The target is the archaeal acetyl-CoA decarbonylase/synthase complex subunit epsilon.

Target sequence: MATDPWQRAEIPGPVKASVITKSDVVVALLKKAKRPILVVGHEAAKMDIGGEKLIDYIIRLAKAKNIPVVATAHTIKEFVDRGYTPAAWMPAVDIGQRLLDPEWKGLDGQGQYDLALFVGMPYYMEWVILASLKHYALNTKTISLDRYFQPHATWSFPNLSVDEYRKRLKEVLEKLGGE

Starting nanobody, numbered sequentially rather than by an antibody scheme: QVQLQESGGGLVQAGGSLRLSCAASGSTSSIIFMGWYRQAPGKEREFVAGIDSSGDTLYADSVKGRFTISRDNAKNTVYLQMNSLKPEDTAVYYCAVFVVSRVGSGSKRVKLSFYWGQGTQVTVSS

Computed backbone of the complex, before any changes:
């Protein structure tokens, strides 16, 4: 039976994200990446992770590996208020579109990114962008750093309690030498 | 370009069922996600359920176990089966699609687009 046209553009196979069971995986991926980028959604801007703010951990992560940050939605103010200037700000669909473009020269003109990390987007938006990247951005690996499993990333945390999530992020920072 | 048409809304008593349909037309070969959002009076539009081109589904916590999303690829149509309806499910329900399409002659560049339907009213009386 012939399938309709949109099945032909479907996400490759049933392969789901590798589950990040140890912070060492994130550290290793960041150390191997030649051109990492960190995409931050509006939910991260004010998220409390057990008395601490997620955005503070994000800033520390970005500084530890000199990762350019793209602030999406209305997150730019939260970064600037903390004395940190993202490399860019744009809607989530816009940065998703740029990551999908093999001819995009990056934020700095040096070419496309080989590792894209995502944190703080609404779950369904991140899911769809990751699915698009899985299908069309074959040279870019992705990490979801959210506390809910994202099956279309290359790697994702499993579902984590807030306390476990904070511990995992803290371990990543400590192992990168940015704590 | 994609056009969406929702249908199947209406008035139903609490505990009842409705089935919404969303038919997509136009440049449908590039749809990678179809979903349902809803907007109650005085509230912001919120996600309800979605299904991707591989058949993987996603549900808002408020509807898990009561709503089921499915698709008919031959008709480019997505369905939302709504069971055990509650008054708080009252809203205008919007179909939405996320599309990845190629742009530019001789290029592998793609464009991401999000398209909305006109909405269909669901009213659940107590």
């Amino acid at each position: 039976m012939a399938t309709d046209p949109w099945q032909r553009a479907e996400i490759p196979g049933p392969v789901k994200a590798s589950v990040i069971t140890k912070s060492d995986v994130v550290v290793a991926l960041l150390k191997k990446a030649k051109r990492p980028i960190l995409v931050v959604g509006h939910e991260a801007a004010k998220m409390d992770i057990g008395g601490e703010k997620l955005i503070d951990y994000i800033i520390r992560l970005a500084k530890a590996k000199n990762i350019p940050v793209v602030a999406t939605a209305h997150t730019i103010k939260e970064f600037v208020d903390r004395g940190y200037t993202p490399a860019a700000w744009m809607p989530a669909v816009d940065i998703g579109q740029r990551l999908l473009d093999p001819e995009w020269k990056g934020l700095d003109g040096q070419g496309q990114y080989d590792l894209a990390l995502f944190v703080g987007m609404p779950y369904y938006m991140e899911w769809v962008i990751l699915a698009s990247l899985k299908h069309y951005a074959l040279n870019t690996k992705t990490i979801s750093l959210d506390r809910y499993f994202q099956p279309h990333a290359t790697w994702s945390f499993p579902n984590l309690s807030v306390d476990e999530y904070r511990k995992r992020l803290k371990e990543v920072l400590e192992k990168l030498g940015g704590e | 370009q994609v056009q969406l048409q929702e249908s199947g809304g209406g008035l139903v008593q609490a505990g009842g069922s409705l089935r919404l349909s969303c038919a997509a037309s136009g440049s449908t070969s590039s749809i990678i996600f179809m979903g349902w959002y809803r907007q109650a009076p005085g509230k912001e539009r919120e996600f309800v359920a979605g299904i991707d081109s591989s058949g993987d589904t996603l549900y808002a916590d408020s509807v898990k176990g009561r709503f089921t999303i499915s698709r008919d690829n031959a008709k480019n149509t997505v369905y939302l089966q709504m069971n055990s309806l509650k008054p708080e499910d009252t809203a205008v329900y919007y179909c939405a699609v996320f599309v990845v399409s190629r742009v530019g002659s001789g290029s592998k560049r793609v464009k991401l687009s999000f398209y909305w339907g006109q909405g269909t009213q669901v009213t659940v009386s107590s």

All structures and binding outcomes here are computed predictions, and nothing has been tested experimentally.

## Step 1

S54D/F98Y/V110Y/K111R scores far above the starting nanobody and becomes the parent sequence. In CDR3, Y98 keeps the phenylalanine's contact with target V128 and adds M125. Position 110 trades target L100 for Y136, plausibly a good partner for an aromatic ring, while R111 rests against target Q97 as the lysine did. In CDR2, the previously unengaged position 54 now grazes target K134, H135 and H152, where an acid may be welcome.

The nanobody also repositions: its D52 gains a hydrogen bond to target W127, its D56 settles against that ring, and its L112 leaves target L100. No single substitution can be credited with the gain.

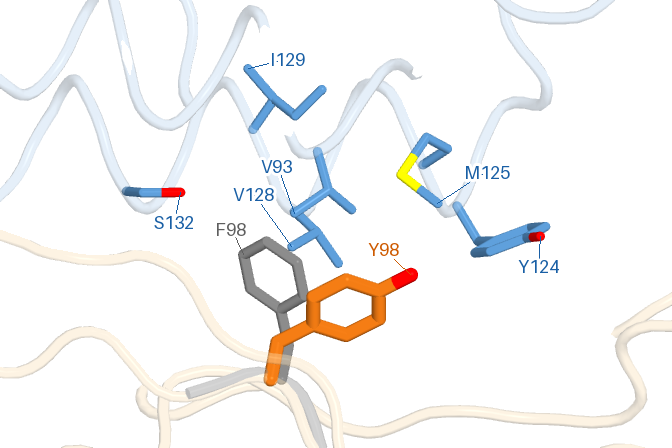
F98Y near target Y124, M125 and V128, with the old side chain in gray, the new one in orange and target residues in blue. Only one of the repeated predictions is pictured each time, with dashes for its possible hydrogen bonds; the text counts only contacts that most of the models share.

## Step 2

I32N/S53K/L58V/L112N scores far below the parent sequence. Binder N32 only brushes target S132, where the isoleucine sat firmly, and V58 loses target Y124. N112 replaces a hydrophobic contact with target V93 by a hydrogen bond to its backbone and a contact with Q97, while K53 meets target H135 and hydrogen-bonds to Y136. The binder moves, and its Y98 leaves target M125. The new polar contacts probably fail to repay the lost hydrophobic packing.

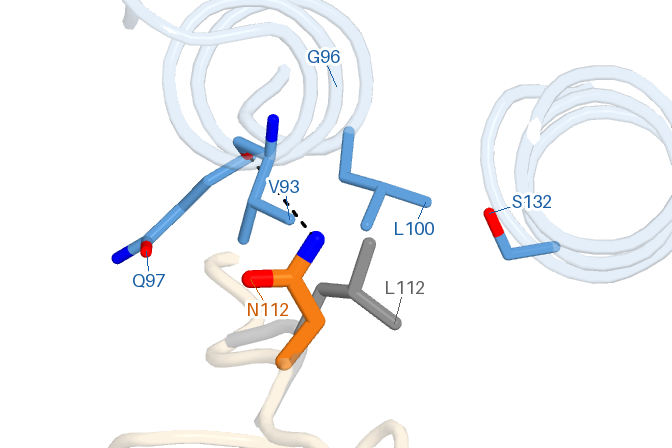
L112N beside target V93, Q97 and L100.

## Step 3

With S29M/D56K/L58V/Y110F, the design falls far below the parent sequence. Binder K56 touches target P12 and W127, but the aspartate's salt bridge to target K16 is gone, and like charges may now repel. The shorter V58 loses target Y123. F110 still meets target Y136, and M29 finds no lasting partner. A new hydrogen bond from binder S30 to target Y136 does not rescue the combination.

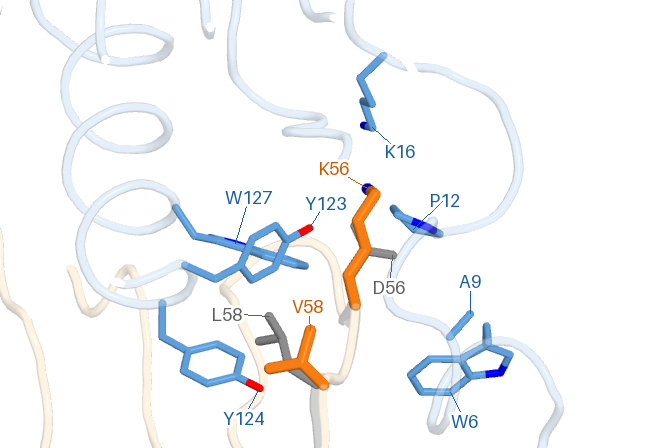
D56K/L58V near target P12, K16, Y123, Y124 and W127, with the old binder overlaid on the new pose.

## Step 4

S30G/K108M/R109P scores below the parent sequence. The clearest loss is at binder position 109, where arginine forms salt bridges with D101 and E103 in an acidic target loop, whereas uncharged proline merely lies against D101. M108 gives up a faint contact with target P102, and G30 gains an equally faint one with target Y136.

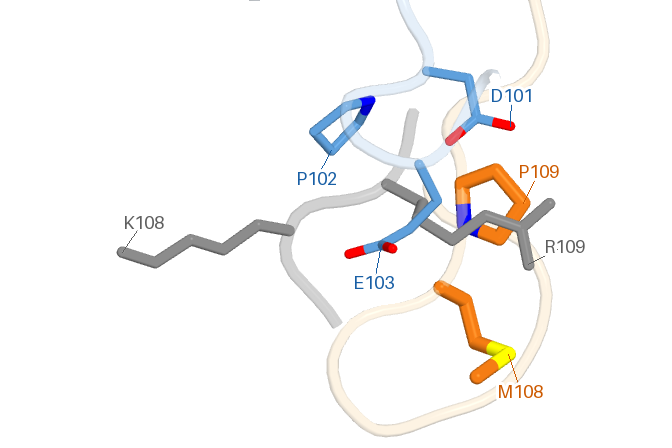
K108M/R109P beside target D101, P102 and E103.

## Step 5

L58P alone puts the design below the parent sequence. The CDR2 leucine spans the target's aromatic Y123, Y124 and W127, but proline here misses Y123. As the binder resettles, its framework Y37 loses target Y124 and its Y98 loses target M125. Binder D54 gains target P14 and binder D56 hydrogen-bonds to target H152, so the cost may lie in the wider rearrangement as much as at position 58.

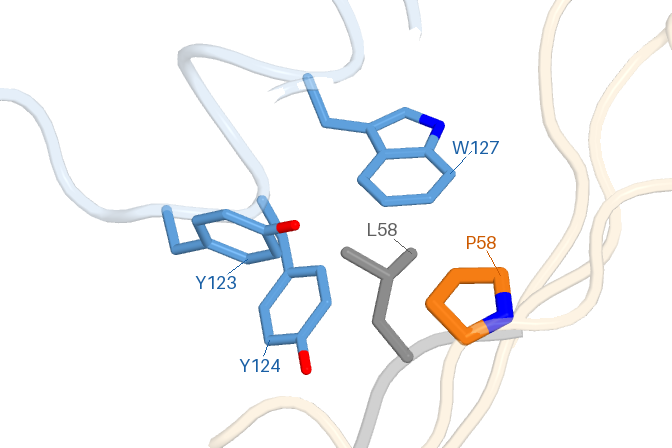
L58P against target Y123, Y124 and W127.

## Step 6

R109Y also scores below the parent sequence. The binder's tyrosine still lies against target D101, but it loses E103 and cannot form salt bridges. Because this substitution is isolated, it suggests that a large side chain is not enough and that the acidic loop prefers a positive charge.

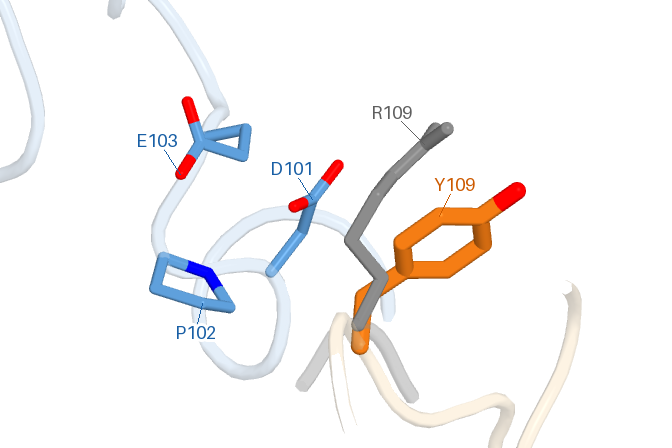
R109Y next to target D101, P102 and E103.

## Step 7

The score for S53P is below that of the parent sequence. Binder position 53 exchanges a light touch on target H135 for contact with W6. The docking changes too, bringing binder I32 onto target V128 and taking Y98 off target M125. Proline may constrain CDR2 unhelpfully, though the contacts do not establish a cause.

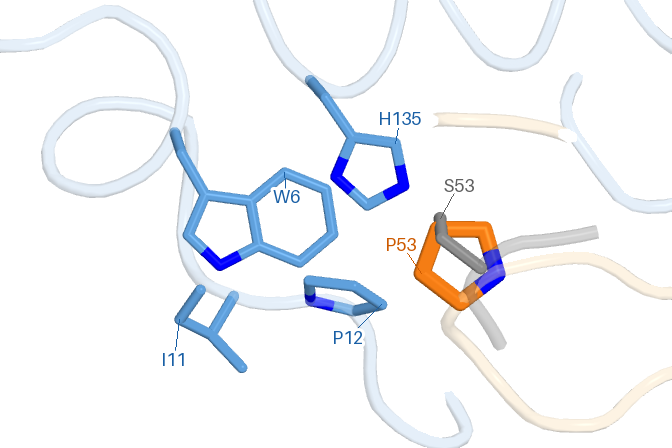
S53P with target W6, I11, P12 and H135.

## Step 8

D54N/Y110E/R111K lands far below the parent sequence. The complex cannot be placed reliably, so there are no new contacts to read. The substitutions remove the binder's acid near target K134 and H135, swap the aromatic partner of target Y136 for a carboxylate, and restore lysine beside target Q97. The first two are the larger chemical changes and the likelier causes, but their effects cannot be separated.

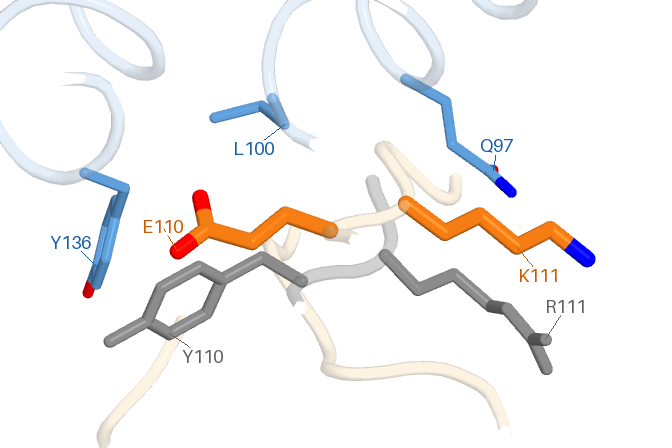
Y110E/R111K near target Q97, L100 and Y136, with the variant overlaid on the earlier design's pose.

## Step 9

On its own, R109P scores below the parent sequence. As in step 4, the binder keeps contact with target D101 but loses the salt bridges to D101 and E103, so this substitution could account for that earlier drop. Proline and tyrosine differ greatly in shape yet both cost something, which points to the missing charge.

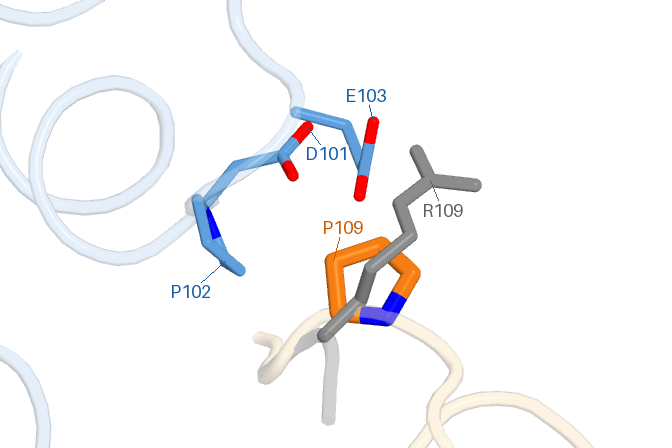
R109P by target D101, P102 and E103.

## Step 10

S30E/S53R/L58I scores about level with the parent sequence, which is retained. Binder I58 preserves the leucine's contacts with target Y123, Y124 and W127, as suits a similar hydrophobic side chain. R53 hydrogen-bonds to target H135 and Y136, and E30 skims Y136. The added bonds bring no net gain, perhaps because exposed polar groups interact about as well with water.

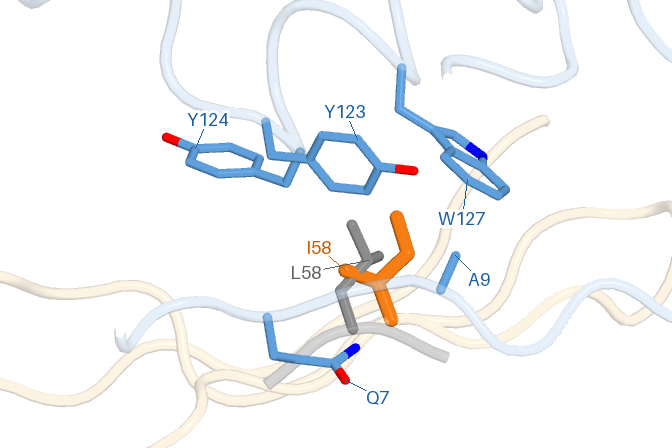
L58I facing target Y123, Y124 and W127.

## Step 11

D56G scores above the parent sequence and is carried forward. The binder gives up its salt bridge to target K16 and the aspartate's packing against W127, leaving only glancing contacts with target E10, P12 and W127. The contacts do not explain the improvement. Glycine may relieve crowding or let the CDR2 turn relax, which a lysine could not do. In any case, losing this salt bridge is unlikely to explain the drop in step 3 by itself.

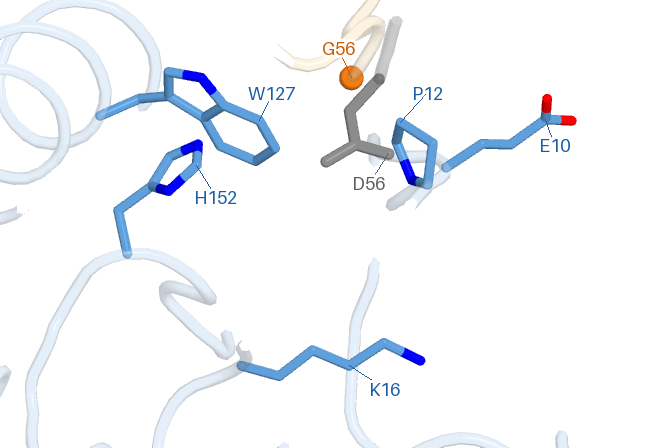
D56G among target E10, P12, K16 and W127.

## Step 12

D54N/K108Q/Y110A drops far below the new parent sequence. Binder D54, which now hydrogen-bonds to target H135, becomes an asparagine that only skirts P12, G13 and H135. A110 still touches target Y136 but offers much less surface than a ring, and Q108 remains peripheral near target L100 and P102. As in step 8, positions 54 and 110 change together, so either or both may matter.

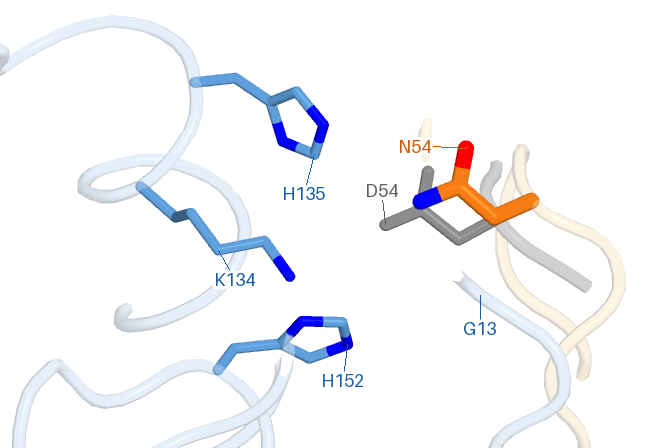
D54N near target G13, K134, H135 and H152.

## Step 13

The G55I/L58R/R109T variant scores far below the parent sequence. Binder I55 adds contacts with target W127, P151 and H152, but R58 loses target Y124 and brings a charge to the aromatic patch. T109 forfeits the salt bridges to target D101 and E103. The binder reorients, with its L112 regaining target L100 and its Y98 losing target M125. Removing R109 is already known to lower the score, and the CDR2 substitutions may add to that.

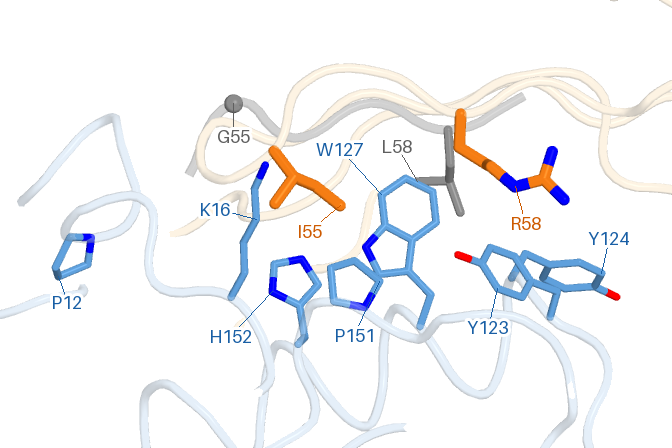
G55I/L58R around target Y123, Y124, W127, P151 and H152.

## Step 14

D52A/D54R/L112S ends up far below the parent sequence. Binder A52 still touches target W127 but cannot make the aspartate's hydrogen bonds to W127 and H152. R54 keeps a hydrogen bond to target H135, though it places a positive charge near K134. S112 hydrogen-bonds to target Q97 through the backbone but lacks the leucine's packing against V93 and Q97. Binder F114 picks up target M125 as Y98 loses it. Any of these changes could contribute.

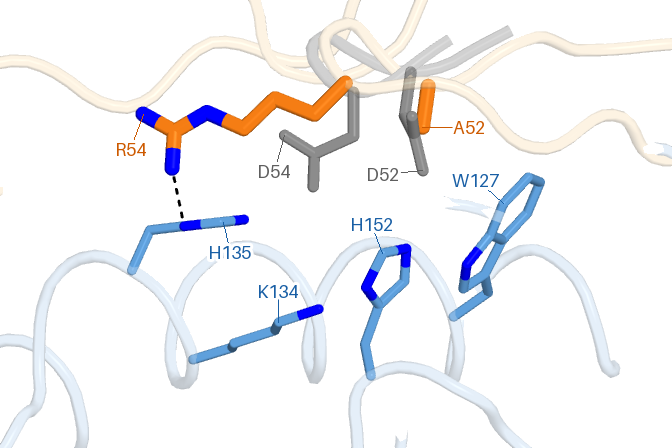
D52A/D54R beside target W127, K134, H135 and H152.

## Step 15

L58P/K108R/F114Y scores above the parent sequence and replaces it. Binder Y114 lies against target V93, whereas the phenylalanine had no consistent partner. R108, like the lysine, only grazes target P102, and P58 keeps target Y123 and W127 while losing Y124.

L58P lowered the score in step 5, so it is either offset here or better tolerated now that G56 is nearby. The new Y114 contact is a plausible source of the gain, but it is not tested alone.

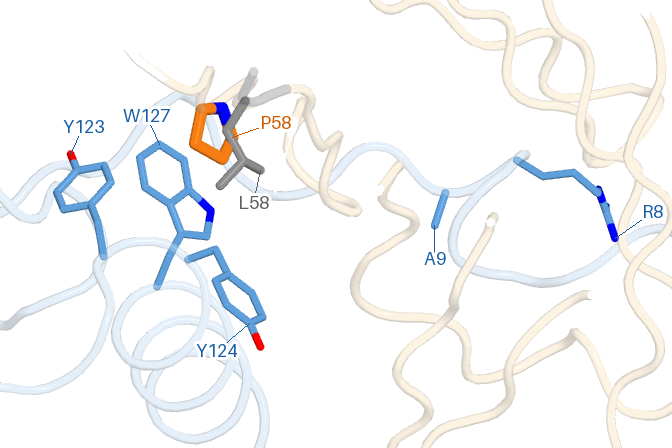
L58P alongside target Y123, Y124 and W127.

## Step 16

S105G scores about the same as the parent sequence and is not kept. Neither serine nor glycine at this CDR3 position makes a sustained contact with the target, consistent with the lack of effect.

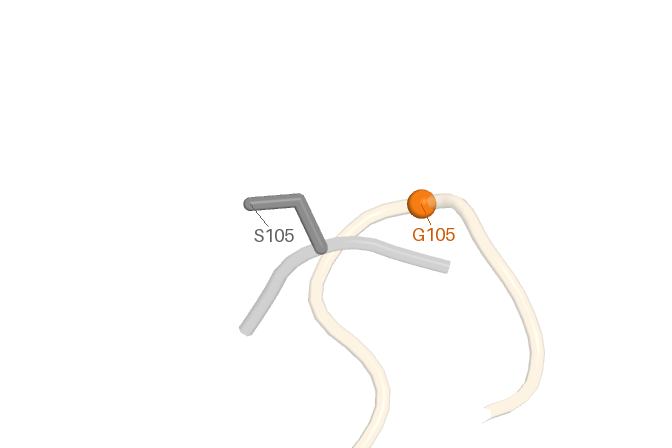
S105G with the old binder overlaid on the new pose and no target residue close enough to draw.

## Final design and target preferences

The best design comes from step 15 and carries S54D/D56G/L58P/F98Y/K108R/V110Y/K111R/F114Y. It scores far above the starting nanobody, and its interface is predicted with confidence.

Final sequence: QVQLQESGGGLVQAGGSLRLSCAASGSTSSIIFMGWYRQAPGKEREFVAGIDSDGGTPYADSVKGRFTISRDNAKNTVYLQMNSLKPEDTAVYYCAVYVVSRVGSGSRRYRLSYYWGQGTQVTVSS

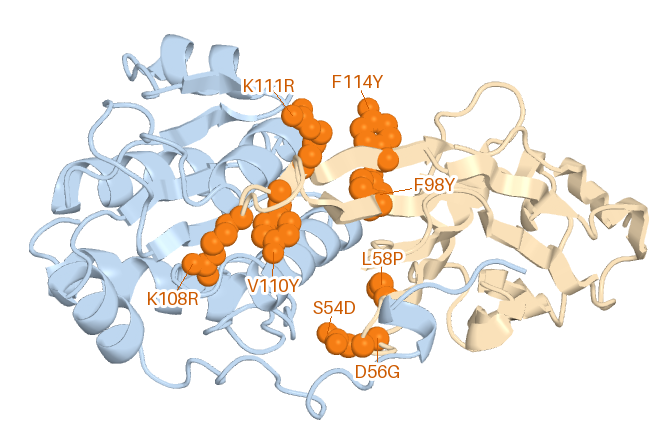
The whole final complex, with the target in pale blue, the binder in pale orange and side chains that differ from the start as orange spheres.

The predictions favor aromatic and hydrophobic cover for the target's helical surface from Y123 to V128, supplied by binder F33, Y37, F47, Y98 and position 58. Leucine, isoleucine and proline each appear workable at 58 in some context. The contact between binder Y98 and target M125 looks worth preserving, since it disappears in several lower-scoring variants. Binder V100 and Y110 meet target Y136, R111 meets target Q97, and L112 and Y114 cover target V93.

Among polar contacts, the strongest evidence is for arginine at binder 109, facing target D101 and E103. The predictions also lean toward aspartate at binder 52, hydrogen-bonded to target W127 and H152, and at 54, which ends up salt-bridged to target K134 and hydrogen-bonded to H135. At binder 56 they prefer glycine to aspartate, despite the lost salt bridge.

The clearest things to avoid are an uncharged residue at binder 109 and proline at 53. Small polar residues at 112 and replacements for D52, D54 or Y110 also look unfavorable, although they are tested only in combination. Extra hydrogen bonds do not reliably improve predicted binding, particularly when they come at the expense of hydrophobic packing.